The surface this nanobody covers on its target, a BON domain-containing protein from Planctomycetia, spans two helices, their adjoining loops and a little of the strands. It mixes hydrophobic side chains with arginines and glutamates.

Target sequence: MDYSRVLEDTQGVTPGTVERVEAHVQRRLGGQVNDLRVVVRGEGLVLQGRTRTYHAKQLAQHAVMEITELPILANEIQV

Starting nanobody: QVQLVESGGGLVQPGGRLRLSCAASGFTSSKYYMQWYRQSPGTERELVAAIFSSVDFTDYGDSVKGRFTISRDNAKTTVYLEMNSLKPEDTATYYCSAEVNLKEYWGRGTQVTVSS

Predicted starting complex, target first:
Amino acid sequence: MDYSRVLEDTQGVTPGTVERVEAHVQRRLGGQVNDLRVVVRGEGLVLQGRTRTYHAKQLAQHAVMEITELPILANEIQV
Amino acid sequence: QVQLVESGGGLVQPGGRLRLSCAASGFTSSKYYMQWYRQSPGTERELVAAIFSSVDFTDYGDSVKGRFTISRDNAKTTVYLEMNSLKPEDTATYYCSAEVNLKEYWGRGTQVTVSS
Repeated sequence: MDYSRVLEDTQGVTPGTVERVEAHVQRRLGGQVNDLRVVVRGEGLVLQGRTRTYHAKQLAQHAVMEITELPILANEIQV
Repeated sequence: QVQLVESGGGLVQPGGRLRLSCAASGFTSSKYYMQWYRQSPGTERELVAAIFSSVDFTDYGDSVKGRFTISRDNAKTTVYLEMNSLKPEDTATYYCSAEVNLKEYWGRGTQVTVSS
């Protein structure tokens, strides 16, 4: 199944809502995450990007959880 | 079902003040992002102010910075817009919107008219 297409077909989810989540993560981490992407897949989220530390990867996930209760299906941020 | 009810609009003289309220019900999460938009006849809808329920973040449209203040009362699931130093250009229908778990909802709007 091609989960990348769910973003464009998901009812009620707009590009602006994803961008707000991404902006919040960047505000919390002060640039510790590069190329951050929040991808909607089904009823949950996948996080992508790059960090220098596992701590920053973990902080990114917690930052997302601060503003949404959608489940985080996978944290694909590379360390 | 999600409902957003705006109130507090009315007629006020230039330089006056108003407080708008947006009372929400039916949210499935305590984490939400609420916004005020406004629209005058013949114009496009514009962002006025925004706030998260769960973190310390606010945002403002350039035309209202320094004059308007958004705030929240999470116990009442309500956001407020304090509007000071009102100008005729602020005349518009003001709409509340909310984003809850990436889904968007809108209220019916409340009219603000700034005129002598």

Every structure and outcome here is computed, not measured. Numbering runs sequentially along each chain, with no antibody scheme. Edits are always to the binder, and each mutant is built from and compared with the incumbent, the best design so far.

## Mutant 1

True or false: Tyr33→Trp/Asn101→Asp binds about as well as the starting design?

Result: False; predicted binding is far worse. Originally, Tyr33 in CDR1 rests against target Arg20, while Asn101 in CDR3 hydrogen-bonds to target Thr68 and the Glu69 backbone. The mutant cannot be placed reliably. Aspartate may suffer from losing the amide donor and bringing charge near that glutamate.

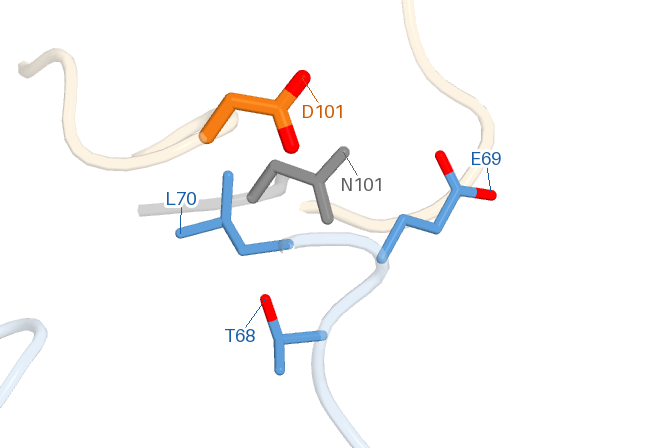
Asn101→Asp, with the old side chain gray, the new one orange, and target Thr68, Glu69 and Leu70 blue. Here and below, any dashes link polar atoms that lie close in one sampled model; the discussion ignores those that don't recur across predictions.

## Mutant 2

In what direction, if any, would Ser29→His/Leu102→Lys move binding?

Result: Sharply downward, in the prediction. Ser29 in CDR1 hydrogen-bonds to target Glu69, and Leu102 in CDR3 nestles against target Val13, Thr17 and Leu70. No dependable pose survives the edits, perhaps because lysine brings charge into a largely hydrophobic patch.

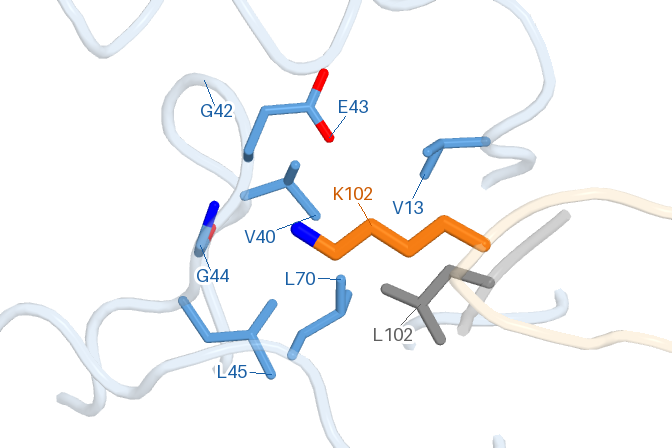
Leu102→Lys overlaid on the incumbent's pose, near target Val13, Val40, Leu45 and Leu70.

## Mutant 3

How does Ser29→Val/Glu99→Asp fare against the incumbent?

Result: It is predicted to fare far worse. Glu99 in CDR3 forms a salt bridge with target Arg20. Aspartate shortens that side chain, while valine removes the hydroxyl facing target Glu69. With the mutant's placement uncertain, the contacts cannot assign blame.

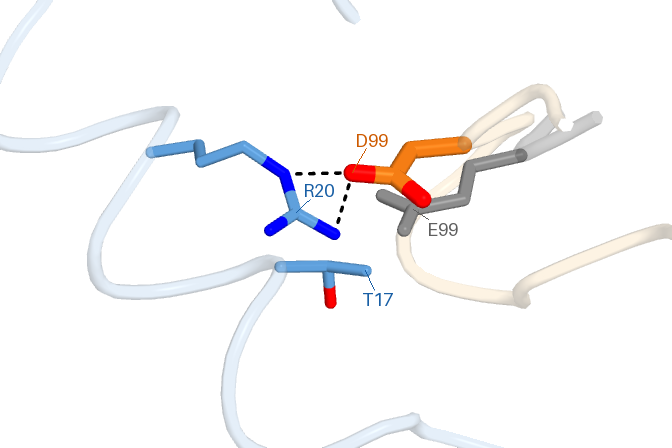
Glu99→Asp beside target Thr17 and Arg20.

## Mutant 4

Is the binder improved by Gln35→Leu/Leu102→Asn?

Result: It appears not; modelled binding worsens greatly. Leucine cannot reproduce Gln35's hydrogen bond to target Arg20, and asparagine puts a polar amide where Leu102 meets target Val13 and Leu70. Either mismatch could explain why no convincing complex emerges.

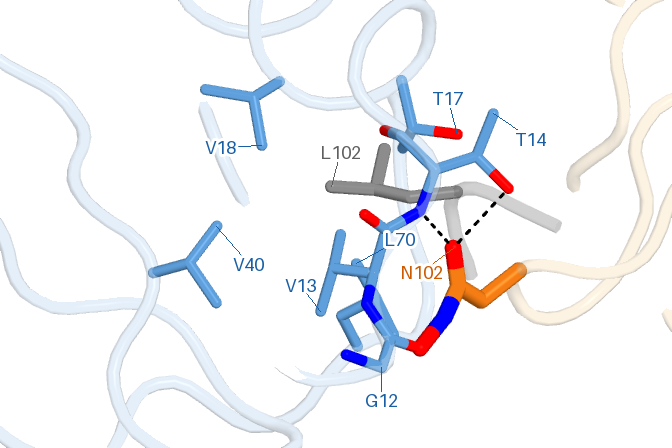
Leu102→Asn among target Val13, Thr17, Val18, Val40 and Leu70.

## Mutant 5

True or false: Tyr33→Phe/Ser54→Gly and the incumbent bind about equally?

Result: False; the mutant is expected to bind far worse. Both edits delete a hydroxyl, one from the ring against target Arg20, the other from a CDR2 serine bonded to the backbone of target Glu66. Losing that bond may matter, but the new pose is too uncertain to tell.

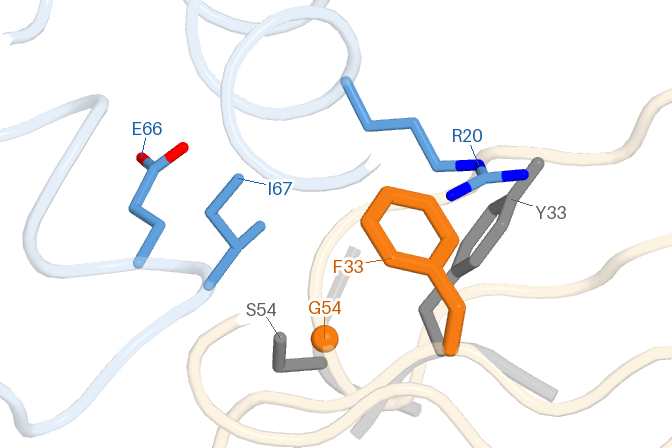
Tyr33→Phe/Ser54→Gly overlaid on the incumbent's pose, with target Arg20, Glu66 and Ile67.

## Mutant 6

Which way, if any, does Glu99→Asp alone move binding?

Result: Upward, by prediction, making this the incumbent. Aspartate keeps the salt bridge to target Arg20 and the contact with Thr17, while binder Leu102 now reaches target Val18. The shorter acid may let CDR3 settle closer. This also implicates Ser29→Val, alone or in combination, in mutant 3's decline.

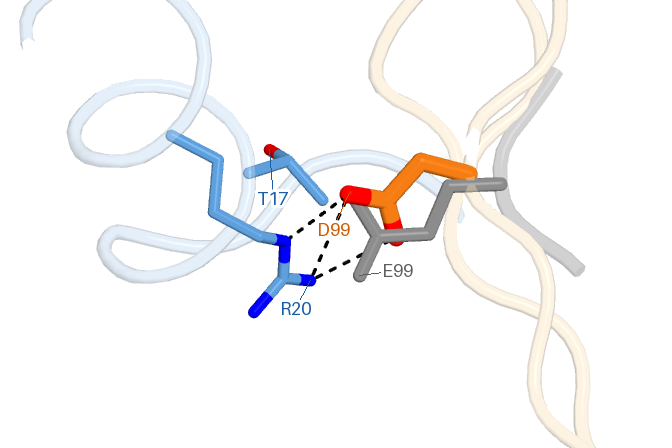
Glu99→Asp with target Thr17 and Arg20.

## Mutant 7

How does Asn101→Trp/Leu102→Phe fare?

Result: Far worse, as modelled. The incumbent's Asn101 hydrogen-bonds to the target's Thr68 and Glu69, and its Leu102 fits against target Thr17, Val18, Val21 and Leu70. The mutant finds no credible placement; adjacent aromatic rings may be too bulky here.

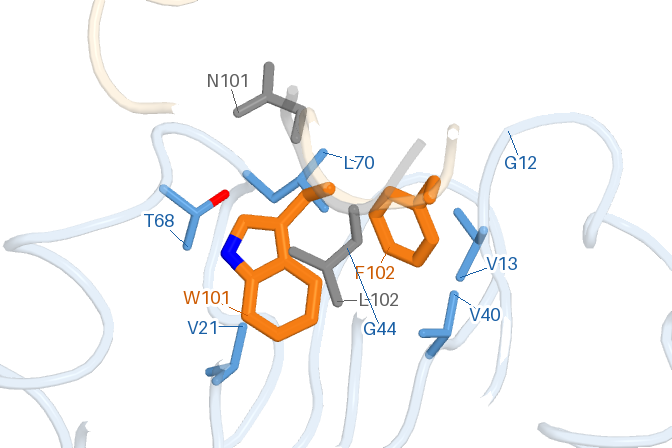
Asn101→Trp/Leu102→Phe overlaid on the incumbent's pose, near target Val13, Val21, Val40, Thr68 and Leu70.

## Mutant 8

Does Tyr33→Phe/Lys103→Tyr improve the binder?

Result: Apparently not; predicted binding falls steeply. Phe33 keeps target Arg20 and adds Val21, His24 and Ile67. Tyr103 in CDR3 keeps target Gly12 and adds Gln11, and binder Phe57 gains target Arg28. These contacts don't explain the drop, a reminder that touching more of a target need not help.

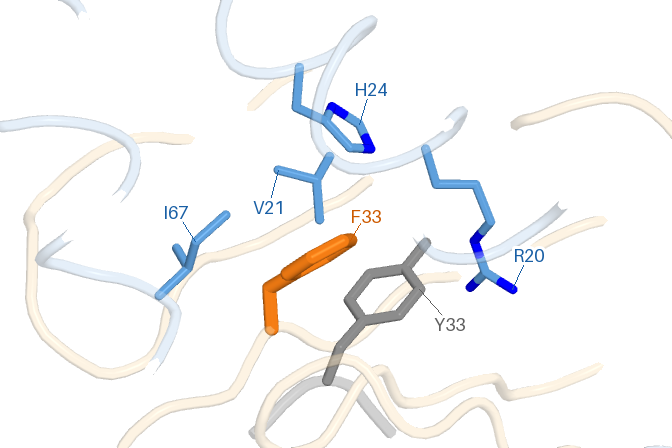
Tyr33→Phe beside target Arg20, Val21, His24 and Ile67.

## Mutant 9

True or false: Lys31→Leu/Phe57→Leu leaves binding about the same?

Result: False; computed binding is much weaker. Lys31 in CDR1 lies along target Glu66 through Glu69 and hydrogen-bonds to the Met65 backbone, while Phe57 in CDR2 leans on target Arg27. The mutant has no trustworthy pose, possibly because leucine offers that acidic stretch neither positive charge nor a side-chain donor.

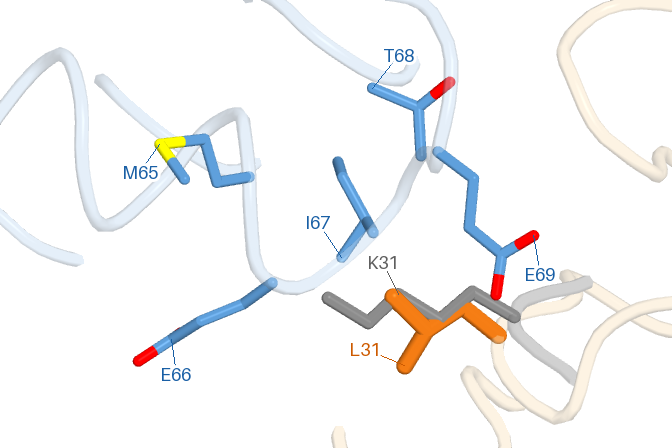
Lys31→Leu alongside target Met65 through Glu69.

## Mutant 10

In what direction, if any, does Ser54→Phe/Asn101→Tyr shift binding?

Result: Far downward, according to the prediction. Large rings replace small polar residues that hydrogen-bond to the target's Glu66 backbone, Thr68 and Glu69 backbone. The new contacts are unresolved, but such close approaches to backbone probably leave little spare room.

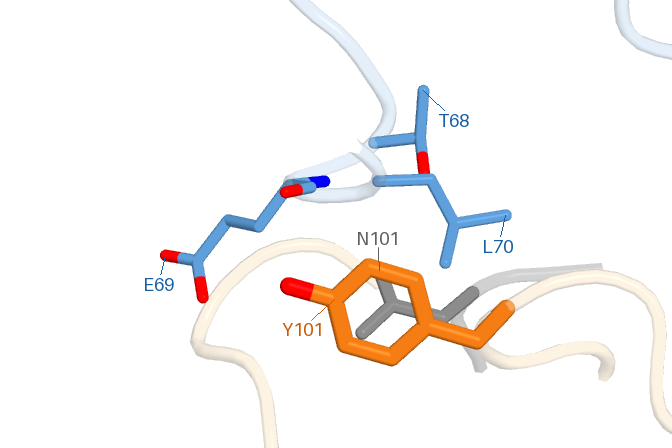
Asn101→Tyr overlaid on the incumbent's pose, by target Thr68, Glu69 and Leu70.

## Mutant 11

How does Ser29→Asn/Asn101→Tyr compare with the incumbent?

Result: It fares far worse in the model. Both original residues hydrogen-bond to target Glu69, and their replacements yield no reliable complex. Tyr101 is shared with mutant 10, making it a suspect, though neither mutant isolates it.

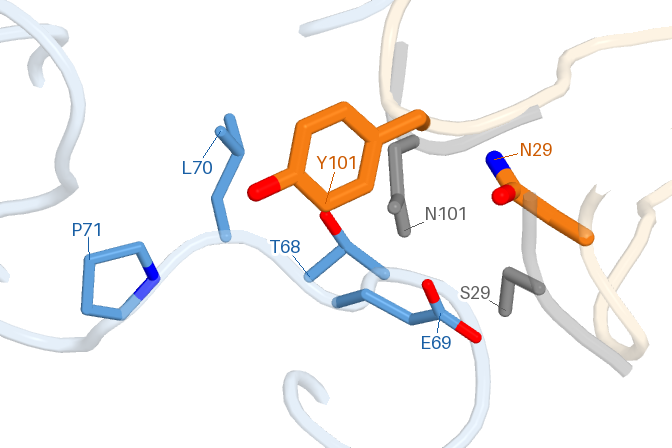
Ser29→Asn/Asn101→Tyr near target Thr68, Glu69, Leu70 and Pro71.

## Mutant 12

Is the binder improved by Ser29→Tyr/Glu104→Gln?

Result: It appears so; predicted binding improves, and both edits carry forward. Tyr29 still touches target Glu69 without serine's hydrogen bond, and the backbone of binder Ser30 now supplies one. In CDR3, Gln104 stays on target Thr14, bonding through its own backbone, and adds a hydrogen bond to target Arg20. Either rearrangement could account for the gain.

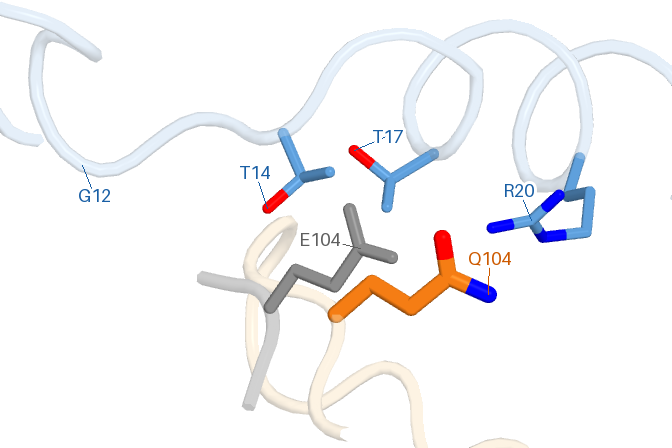
Glu104→Gln with target Gly12, Thr14, Thr17 and Arg20.

## Mutant 13

True or false: Phe52→Arg/Asn101→Arg roughly matches the incumbent?

Result: False; it is predicted to bind far worse. Phe52 in CDR2 sits against target His24 and Ile67, and Asn101 holds the target loop at Thr68. The mutant's position is unclear. Arginine may be repelled by the target's own arginines at the first site, or be too long for the second.

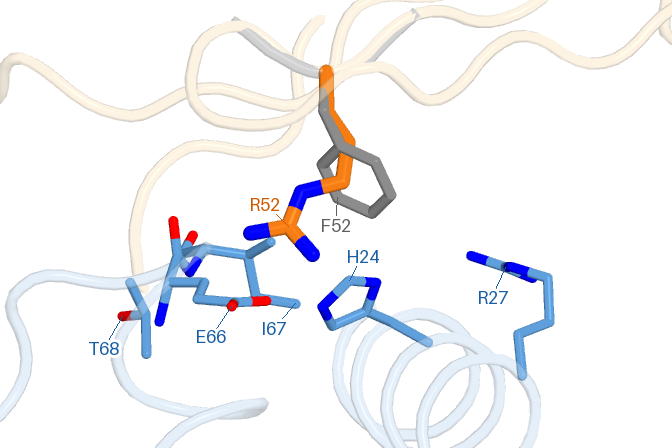
Phe52→Arg overlaid on the incumbent's pose, near target His24, Arg27, Glu66 and Ile67.

## Mutant 14

Which way, if any, would Phe52→Trp/Leu102→Met move binding?

Result: Upward, as computed, and this becomes the incumbent. Trp52 retains target His24 and Ile67 and extends to Arg20 and Val21. Met102 keeps its backbone bonds to target Thr14 and Thr17, trading Val13 and Leu70 for Val21 and the strand residues Val40 and Leu45. Binder Gln35 also gains packing against target Arg20. A broader ring and a flexible nonpolar chain plausibly fill this surface better, though their contributions cannot be separated.

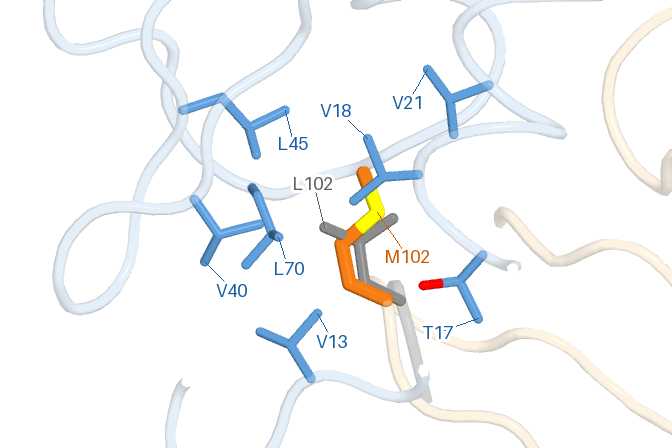
Leu102→Met among target Val13, Thr17, Val18, Val21, Val40, Leu45 and Leu70.

## Mutant 15

Briefly, how does Tyr29→Glu/Phe57→Gly fare?

Result: It fares better in the prediction and takes over as incumbent. Glu29 touches target Glu69 as tyrosine does, while Gly57 gives up the ring's contacts with target His24, Arg27 and Arg28 and makes no lasting ones itself. Neighbouring acids and lost packing offer no obvious explanation for the gain.

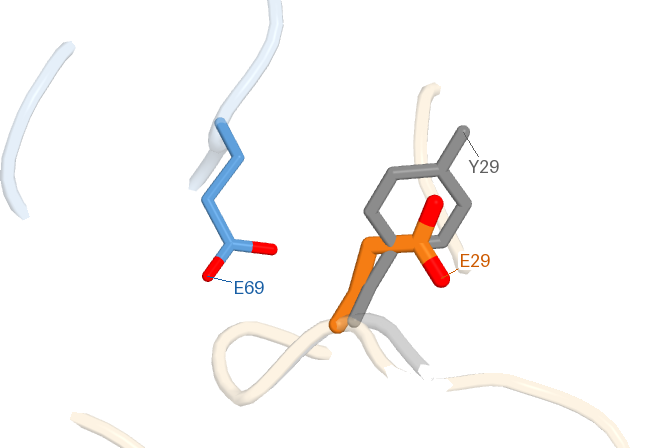
Tyr29→Glu beside target Glu69.

## Mutant 16

Does Glu29→Lys/Val55→Asn improve the binder?

Result: It appears not; expected binding is far worse. Lys29 stays against target Glu69, now with a complementary charge. In CDR2, however, Val55's packing against target Glu66 and Ile67 gives way to an asparagine that only grazes His24, Arg28 and Glu66. Binder Ser54 and Asn101 gain contacts, but Gln35 and Trp52 lose packing against target Arg20, as does binder Met102 against target Thr17. Losing valine's nonpolar support may shift the interface.

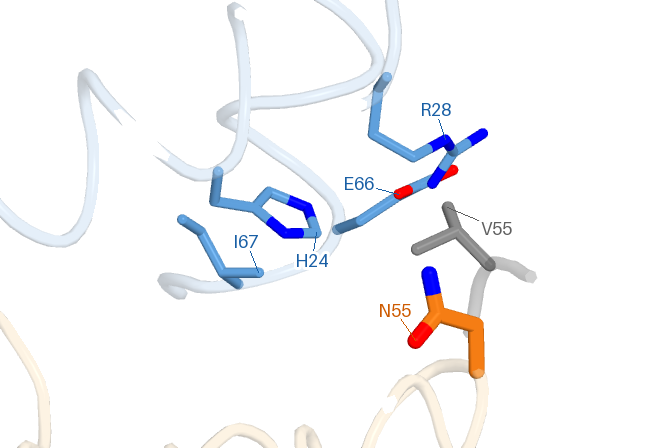
Val55→Asn near target His24, Arg28, Glu66 and Ile67.

## What this target wants

The best design is mutant 15, predicted to bind far better than the start, with a confidently modelled interface. It carries Ser29→Glu/Phe52→Trp/Phe57→Gly/Glu99→Asp/Leu102→Met/Glu104→Gln.

Final sequence: QVQLVESGGGLVQPGGRLRLSCAASGFTESKYYMQWYRQSPGTERELVAAIWSSVDGTDYGDSVKGRFTISRDNAKTTVYLEMNSLKPEDTATYYCSADVNMKQYWGRGTQVTVSS

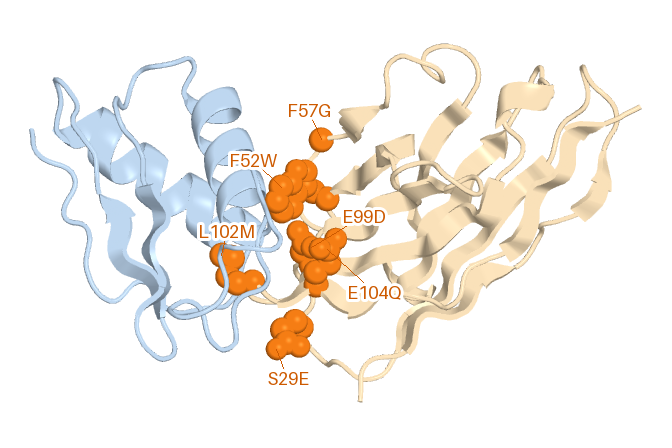
The final complex, with the target pale blue, the binder pale orange and side chains that differ from the start as orange spheres.

The predictions favor a nonpolar centre on the binder: a broad aromatic at 52 against target Val21, His24 and Ile67, valine at 55, and a flexible hydrophobic chain at 102 reaching toward the strands. Around it, they favor binder Tyr33, Gln35, Asp99 and Gln104 meeting target Arg20, with the short acid the only edit shown to help alone. Binder Lys31, Ser54 and Asn101 supply hydrogen bonds along the target stretch from Met65 to Glu69. Binder position 29 accommodates serine, tyrosine or glutamate, though apparently not valine, and 57 can do without its ring.

The predictions disfavor mutants with charged or bulky residues at binder position 101, polar or aromatic ones at 102, arginine at 52, asparagine at 55, or the replacements tried at 31, 33 and 54. All of these come from paired edits, so each warning remains an inference.